Reshaping a minibinder for a Marixanthomonas LuxR-type domain

The starting design is a 68-residue, three-helix minibinder that lies against an HTH luxR-type domain-containing protein from Marixanthomonas. Every structure and outcome here is a computer prediction, untested by experiment.

Target: MNIYTKLTTLLEEAKEHSFQLNTSETITVLDALKHISENKKILDKAIYHALVLKQQSPKVKNLTRRETQIFNLVGNGFRSKEIALMLSISQATVCTHRKNIIKKLNITGSRQLQSLAYKYTENKAINPLPTKNTQ

Starting binder: DDEANVLALILVMIILADMLGDKKVKKKVKKMWKKASKSKDKKKVAKEAEDLLEEILDEMDKKEEKKN

In silico complex, binder last:
Amino acid sequence: MNIYTKLTTLLEEAKEHSFQLNTSETITVLDALKHISENKKILDKAIYHALVLKQQSPKVKNLTRRETQIFNLVGNGFRSKEIALMLSISQATVCTHRKNIIKKLNITGSRQLQSLAYKYTENKAINPLPTKNTQ
Amino acid sequence: DDEANVLALILVMIILADMLGDKKVKKKVKKMWKKASKSKDKKKVAKEAEDLLEEILDEMDKKEEKKN
Repeated sequence: MNIYTKLTTLLEEAKEHSFQLNTSETITVLDALKHISENKKILDKAIYHALVLKQQSPKVKNLTRRETQIFNLVGNGFRSKEIALMLSISQATVCTHRKNIIKKLNITGSRQLQSLAYKYTENKAINPLPTKNTQ
Repeated sequence: DDEANVLALILVMIILADMLGDKKVKKKVKKMWKKASKSKDKKKVAKEAEDLLEEILDEMDKKEEKKN
């Protein structure tokens, strides 16, 4: 069964009733559709807004006040040294907060922390997305 | 493939419209789908579909602002 037939079948099902997708299912489907779409940037916007609207932030909601400040500053592209100066705390304290944020968000490290924080600070056009296999 | 691109855009919009819970948006998406099915110029319809998707994304952004 080719991609046209699969897409047409899904569209006919959507005509009959609403899709009731959880957050993980929504992101998986949108990411798959991104591979088909010629406008990958608009699909990245769609994924970002789906994450925000679905309230993926029960883990962000559990952050302390200081952790939230640091999370937002990471999302704006500031490094730990800069964050320490801005908040008048030591770099060691920033590192401790970053480790606690990583644990609370159940992510695997600073790279995922940076990516997630960037998405929550409303997608400033600071950098292009990492290069993927595009034609 | 222009046809697959149009179908993918329409599916994205249907999913987002369900998330918004907005019957007006759902109606616009169904109307766009019917137009796309009849159109022979899939590149023109793709552009129109992208414009509607941007409108839907703007609506989602407004709801995020009200929630905050």

The binder's first helix sets L7, L11, V12 and I15 into a hydrophobic surface that includes target L7, L11, F19, L30 and L33. From the second helix, W33 reaches target L11, E12 and K15, while the third runs along target I42 to L53. Each round makes substitutions in the current lead, initially this design. Residues belong to the binder unless marked as the target's.

Q: I need a binder at least as good as the starting design. Does the variant with L7→A, D61→N and E64→Q clear that bar?

A: No, it is predicted to fall short. The smaller A7 leaves target L7 and L11 for target Y4. On the third helix, N61 still meets target H49, but Q64 lacks the glutamate's hydrogen bond to it. Either loss could matter.

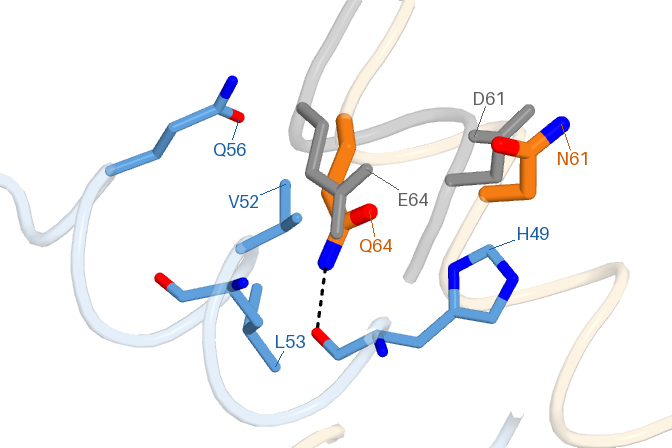
E64→Q and D61→N near target H49 and V52, with old side chains gray, new ones orange and target residues blue. Throughout, dashed lines are the polar contacts of just the one model drawn; only those that persist from model to model count as bonds in the text.

Q: Rank I15→M, K30→H and M60→K against the starting design: which binds more strongly?

A: The starting design, by a wide predicted margin, and the variant cannot be placed reliably. I15 rested on target F19, M60 lay against target H49 and L53, and K30 had no steady partner. A charge at 60 may suit its partly greasy surroundings poorly.

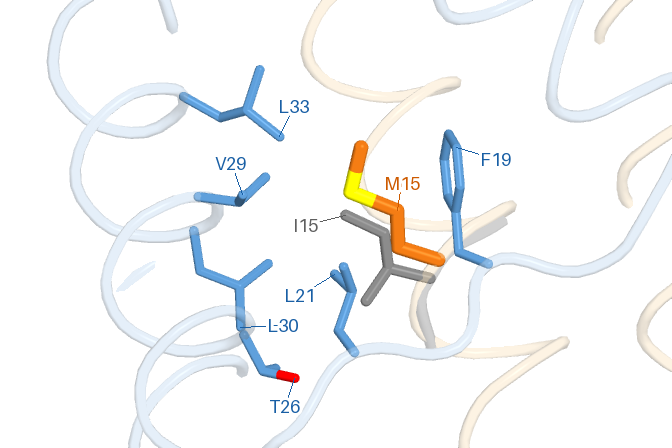
I15→M, overlaid on the earlier pose, near target F19, L21 and V29.

Q: Do L11→I, M19→Y and L53→V compromise binding?

A: Yes, severely in the prediction, which leaves the pose uncertain. L11 sat among target L10, L11, F19 and L33, M19 against target A50, L53 and K54, and L53 against target I42. Branching near the backbone and a rigid ring may fit these spaces badly.

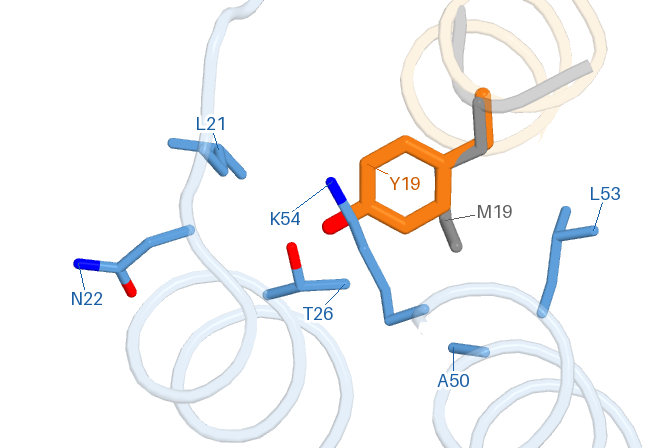
M19→Y, overlaid on the earlier pose, near target A50, L53 and K54.

Q: Up, down or flat: how do L7→Y, V12→I and M19→F affect binding?

A: Sharply down, as modelled, with no dependable pose. All three enlarge first-helix side chains that already touched the target, including V12 amid target L30, L33 and L43. Crowding is a plausible cause.

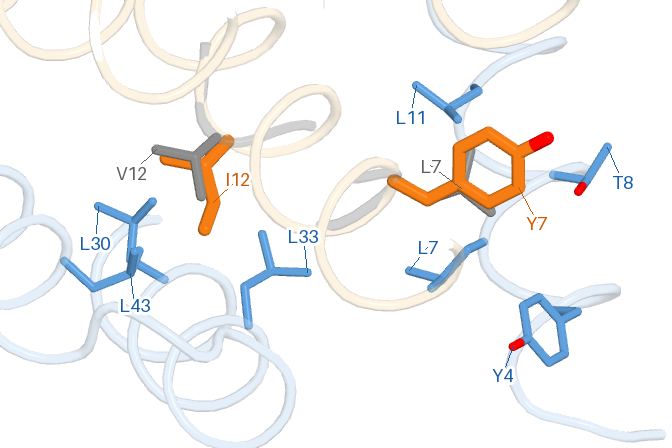
V12→I and L7→Y, overlaid on the earlier pose, near target L7, L11, L30 and L33.

Q: Does a variant with D2→W, I15→V and D18→G at least match the starting design?

A: No, it is predicted to fall far short, and its placement is unclear. Tryptophan removes a like charge near target E38. However, valine shortens the side chain that met target F19, and glycine removes the one that met target S18 and may loosen the helix.

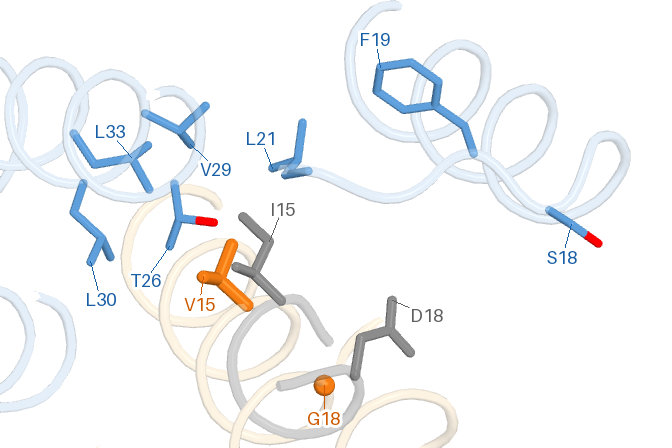
I15→V and D18→G near target S18, F19 and L21.

Q: Which binds more strongly, the starting design or one with L11→M, I15→L and E50→H?

A: The starting design appears much stronger, and the model finds no convincing pose for the variant. Positions 11 and 15 stay hydrophobic, so shape may matter there, although replacing E50, which hydrogen-bonded to target N39, could also be responsible.

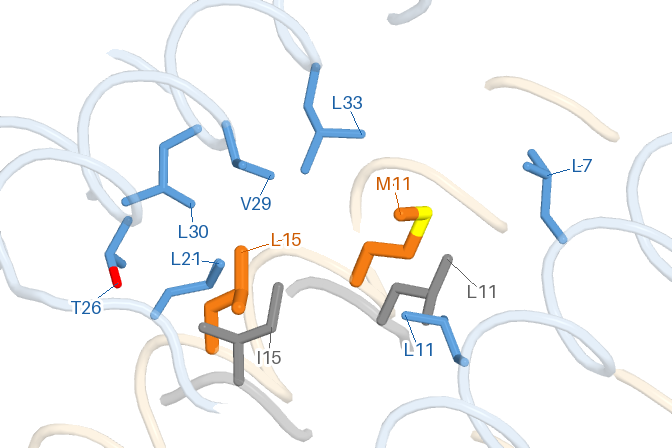
L11→M and I15→L near target L7, L11, L30 and L33.

Q: Is binding compromised by L7→A, M32→F and W33→Y?

A: Yes, it is predicted to weaken. A7 only grazes target L7 and L11, and position 32 has no steady partner before or after. Y33 keeps target L11 and K15 but trades target E12 for F19. Elsewhere, E54 loses its salt bridge to target K45.

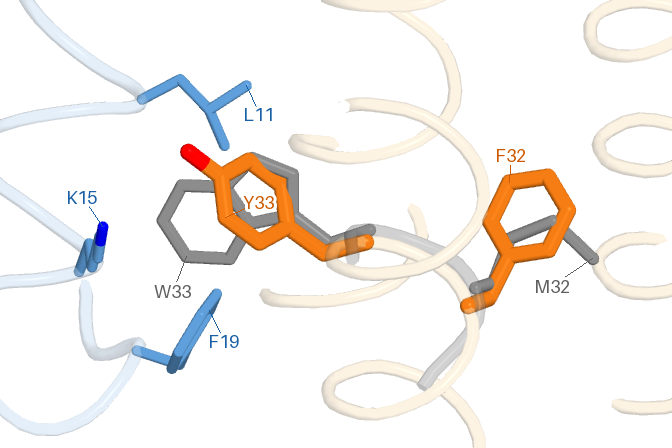
W33→Y and M32→F near target L11, K15 and F19, with the old binder overlaid on the new pose.

Q: Do V12→A, W33→I and L57→F send binding up, down or leave it flat?

A: Up, by prediction, and this becomes the current lead. F57 keeps the leucine's contacts with target K45, A46 and H49 and adds target I42. A12 only brushes the leucines that valine pressed against, while I33 meets target Y4 and L7, away from the tryptophan's old site. The smaller side chains may let the binder settle differently, though no substitution can be credited alone.

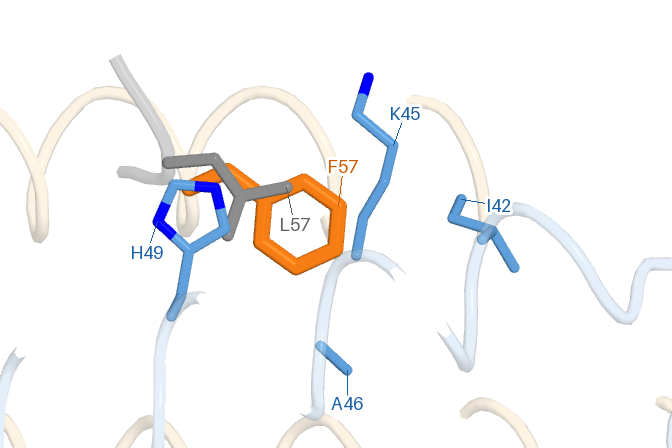
L57→F beside target I42, K45, A46 and H49.

Q: With D18→L, K26→E and S37→E, is the binder at least as good as the current lead?

A: Yes, it is predicted to surpass it, and all three are carried forward. L18 gives up the aspartate's hydrogen bonds to target S18 and F19, but lies against target L11, A14 and K15 and bonds through its backbone to target Q20. On the second helix, E26 leaves target L11 to form a salt bridge with target K15. E37 stays on target Y4 and adds a hydrogen bond to target N2. Hydrophobic cover and complementary charge probably work together.

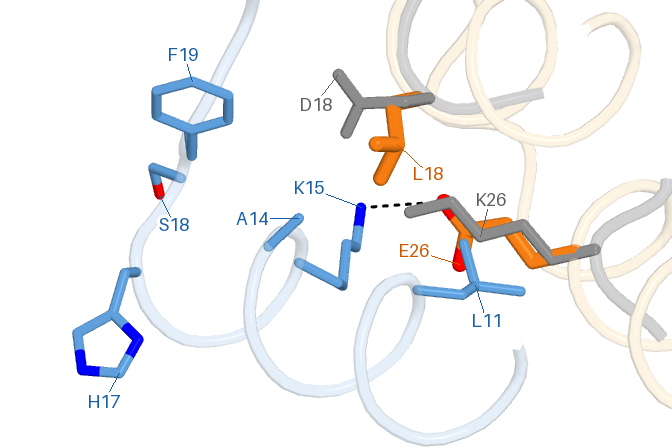
D18→L and K26→E near target L11, A14 and K15.

Q: Rank D2→N, L9→T and F57→Y against the current lead: which binds more strongly?

A: Neither; they look equivalent in the model, so the lead stays. Y57 keeps the phenylalanine's partners and adds hydrogen bonds to the backbone of target I42 and A46. N2 removes the like charge near target E38, and T9 loses only faint contacts. Extra hydrogen bonds bring no evident net gain here.

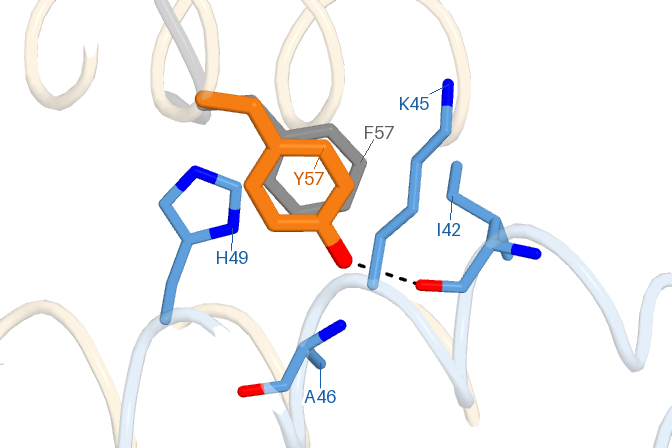
F57→Y beside target I42, K45, A46 and H49.

Q: Do M19→D, E64→V and K67→N compromise binding?

A: No, they are a predicted improvement and form the new lead. D19 exchanges methionine's contacts with target A50, L53 and K54 for a salt bridge to that lysine, while L16 now reaches target A50. V64 touches target L53 as well as V52, a suitable setting for a hydrophobic side chain. Position 67 remains marginal.

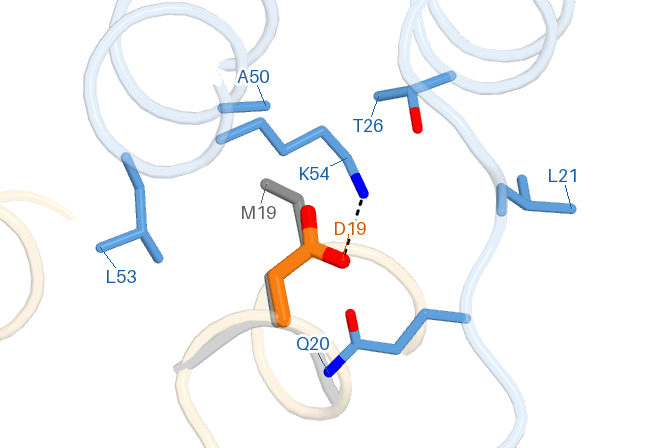
M19→D near target A50, L53 and K54.

Q: Up, down or flat for I15→V, L16→K and L18→Y?

A: Far down, in the prediction. V15 keeps target L21 but swaps target V29 for T26. K16 brings a charge to where leucine nestled against target A46 and A50, and makes only glancing contact. Y18 retains just target A14. The first helix seems to lose much of its hydrophobic fit.

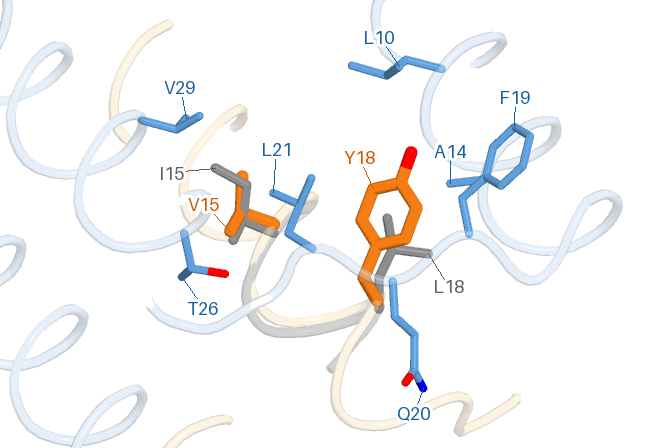
L18→Y and I15→V near target A14, L21, T26 and V29.

Q: Does a variant with A4→Y, A12→L and L18→M measure up to the current lead?

A: No, it is predicted to fall well short. Position 4 still only skims target I36, and M18 loses target L11 and K15. L12 makes fuller contact than alanine, with target L30, L43 and A46, yet A8 loses target L33. Added bulk at 12 may push the helix out of place.

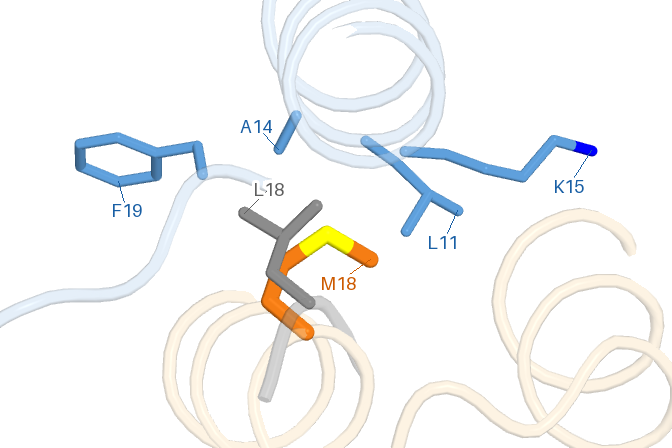
L18→M near target L11, A14 and K15.

Q: Which binds more strongly, the current lead or its D19→Q, E37→A and F57→L variant?

A: The lead is predicted to be far stronger. Q19 replaces the salt bridge to target K54 with a hydrogen bond to target T26, and A37 cannot hydrogen-bond to target N2. L57 touches the same residues as phenylalanine, with less surface to offer. Each change could contribute.

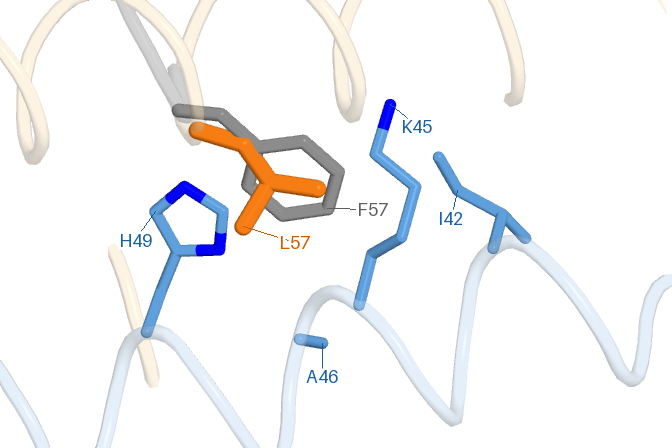
F57→L beside target I42, K45, A46 and H49.

Q: Does binding suffer with A4→Q, A36→D and E65→A?

A: No, it is predicted to match the lead, which is kept. D36 stays against target Y4 and adds a hydrogen bond, but E3 loses its own bond to that tyrosine, perhaps cancelling the gain. Positions 4 and 65 had only fleeting contact, with target I36 and R65 respectively.

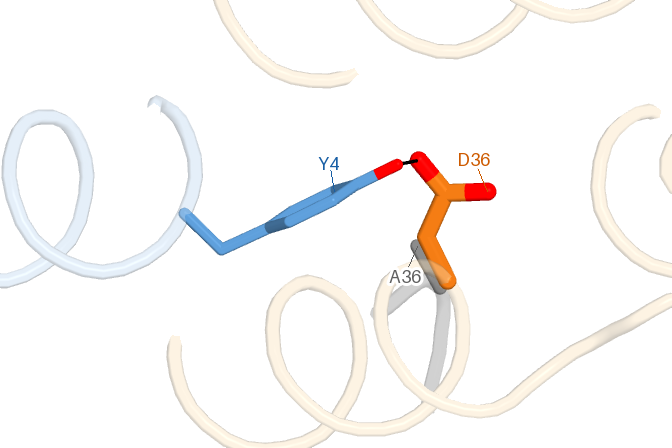
A36→D beside target Y4.

Q: Is the effect of E50→L, E54→K and E65→S up, down or flat?

A: Flat, as computed, so the lead is unchanged. L50 still touches target N39 and I42 but loses the hydrogen bond to N39. K54 gives up the salt bridge to target K45 and leans on target I42, while S65 has no steady partner. These third-helix polar links appear replaceable.

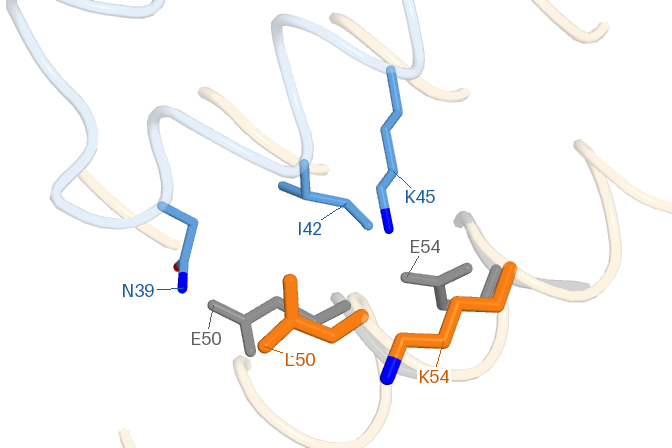
E50→L and E54→K near target N39, I42 and K45.

Q: Do E26→L, F57→H and N67→F yield a binder at least as good as the current lead?

A: No, the prediction puts it far behind. L26 still touches target K15 but cannot pair with its charge. H57 keeps the phenylalanine's partners and hydrogen-bonds to the backbone of target A46, though its smaller, more polar ring may suit the site less well. F67, like asparagine, hardly reaches target Q56.

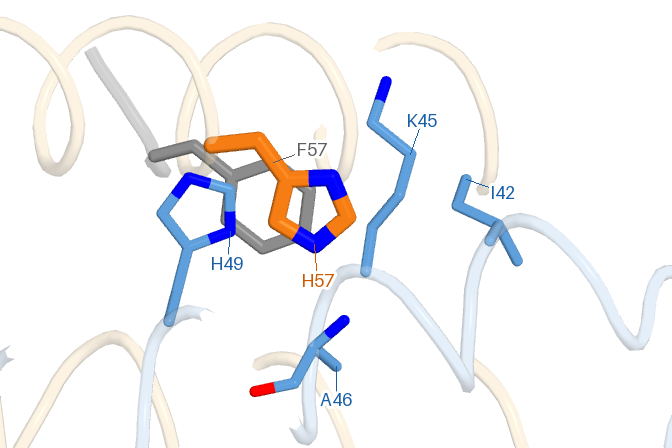
F57→H beside target I42, K45, A46 and H49.

Q: Rank L18→D, E26→K and E37→S against the current lead: which binds more strongly?

A: The lead, by a large predicted margin. These substitutions restore the starting residues. D18 loses target L11 and K15, K26 puts a positive charge beside target K15, and S37 loses the hydrogen bond to target N2. This supports the earlier trio as a group, without separating its members.

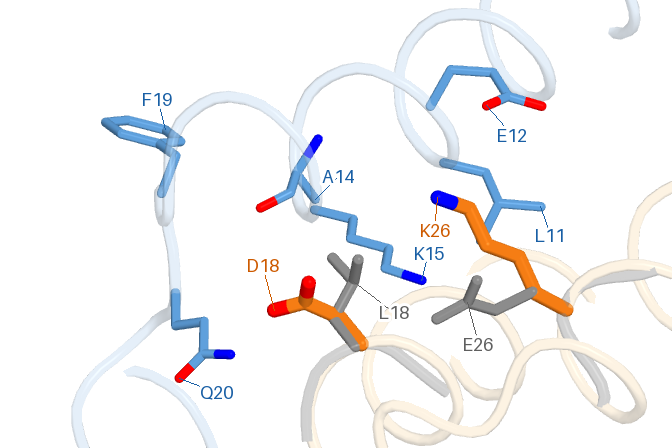
L18→D and E26→K near target L11, A14 and K15.

The best design overall carries V12→A, D18→L, M19→D, K26→E, W33→I, S37→E, L57→F, E64→V and K67→N. It is predicted to bind far better than the start, with a confidently modelled interface.

Final binder: DDEANVLALILAMIILALDLGDKKVEKKVKKMIKKAEKSKDKKKVAKEAEDLLEEIFDEMDKKVEKNN

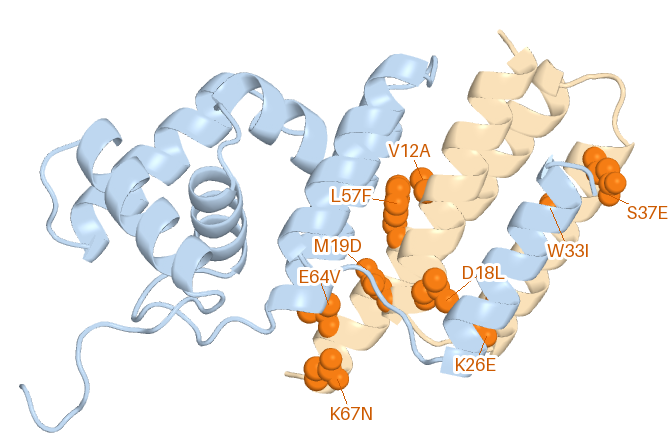
The final complex, with the target pale blue, the binder pale orange and side chains that differ from the start as orange spheres.

Because substitutions came in groups, the preferences at single positions are inferences. The predictions favor a closely fitted hydrophobic first helix: L11 against target L7 and L33, I15 against target L21 and V29, L16 against target A46 and A50, L18 against target L11, A14 and K15, and a small alanine at 12. They also favor I33 by target Y4 and L7, phenylalanine or tyrosine at 57 along target I42 to H49, and V64 on target V52 and L53.

Around this core, they favor acidic residues at 19 and 26, facing target K54 and K15, and E37 reaching target N2. Positions 2, 4, 9, 36, 50, 54 and 65 appear more forgiving. The predictions argue against bulk at 12, rings at 19, reshaping 11, 15 or 18, positive charge at 16 or 26, and leucine or histidine at 57.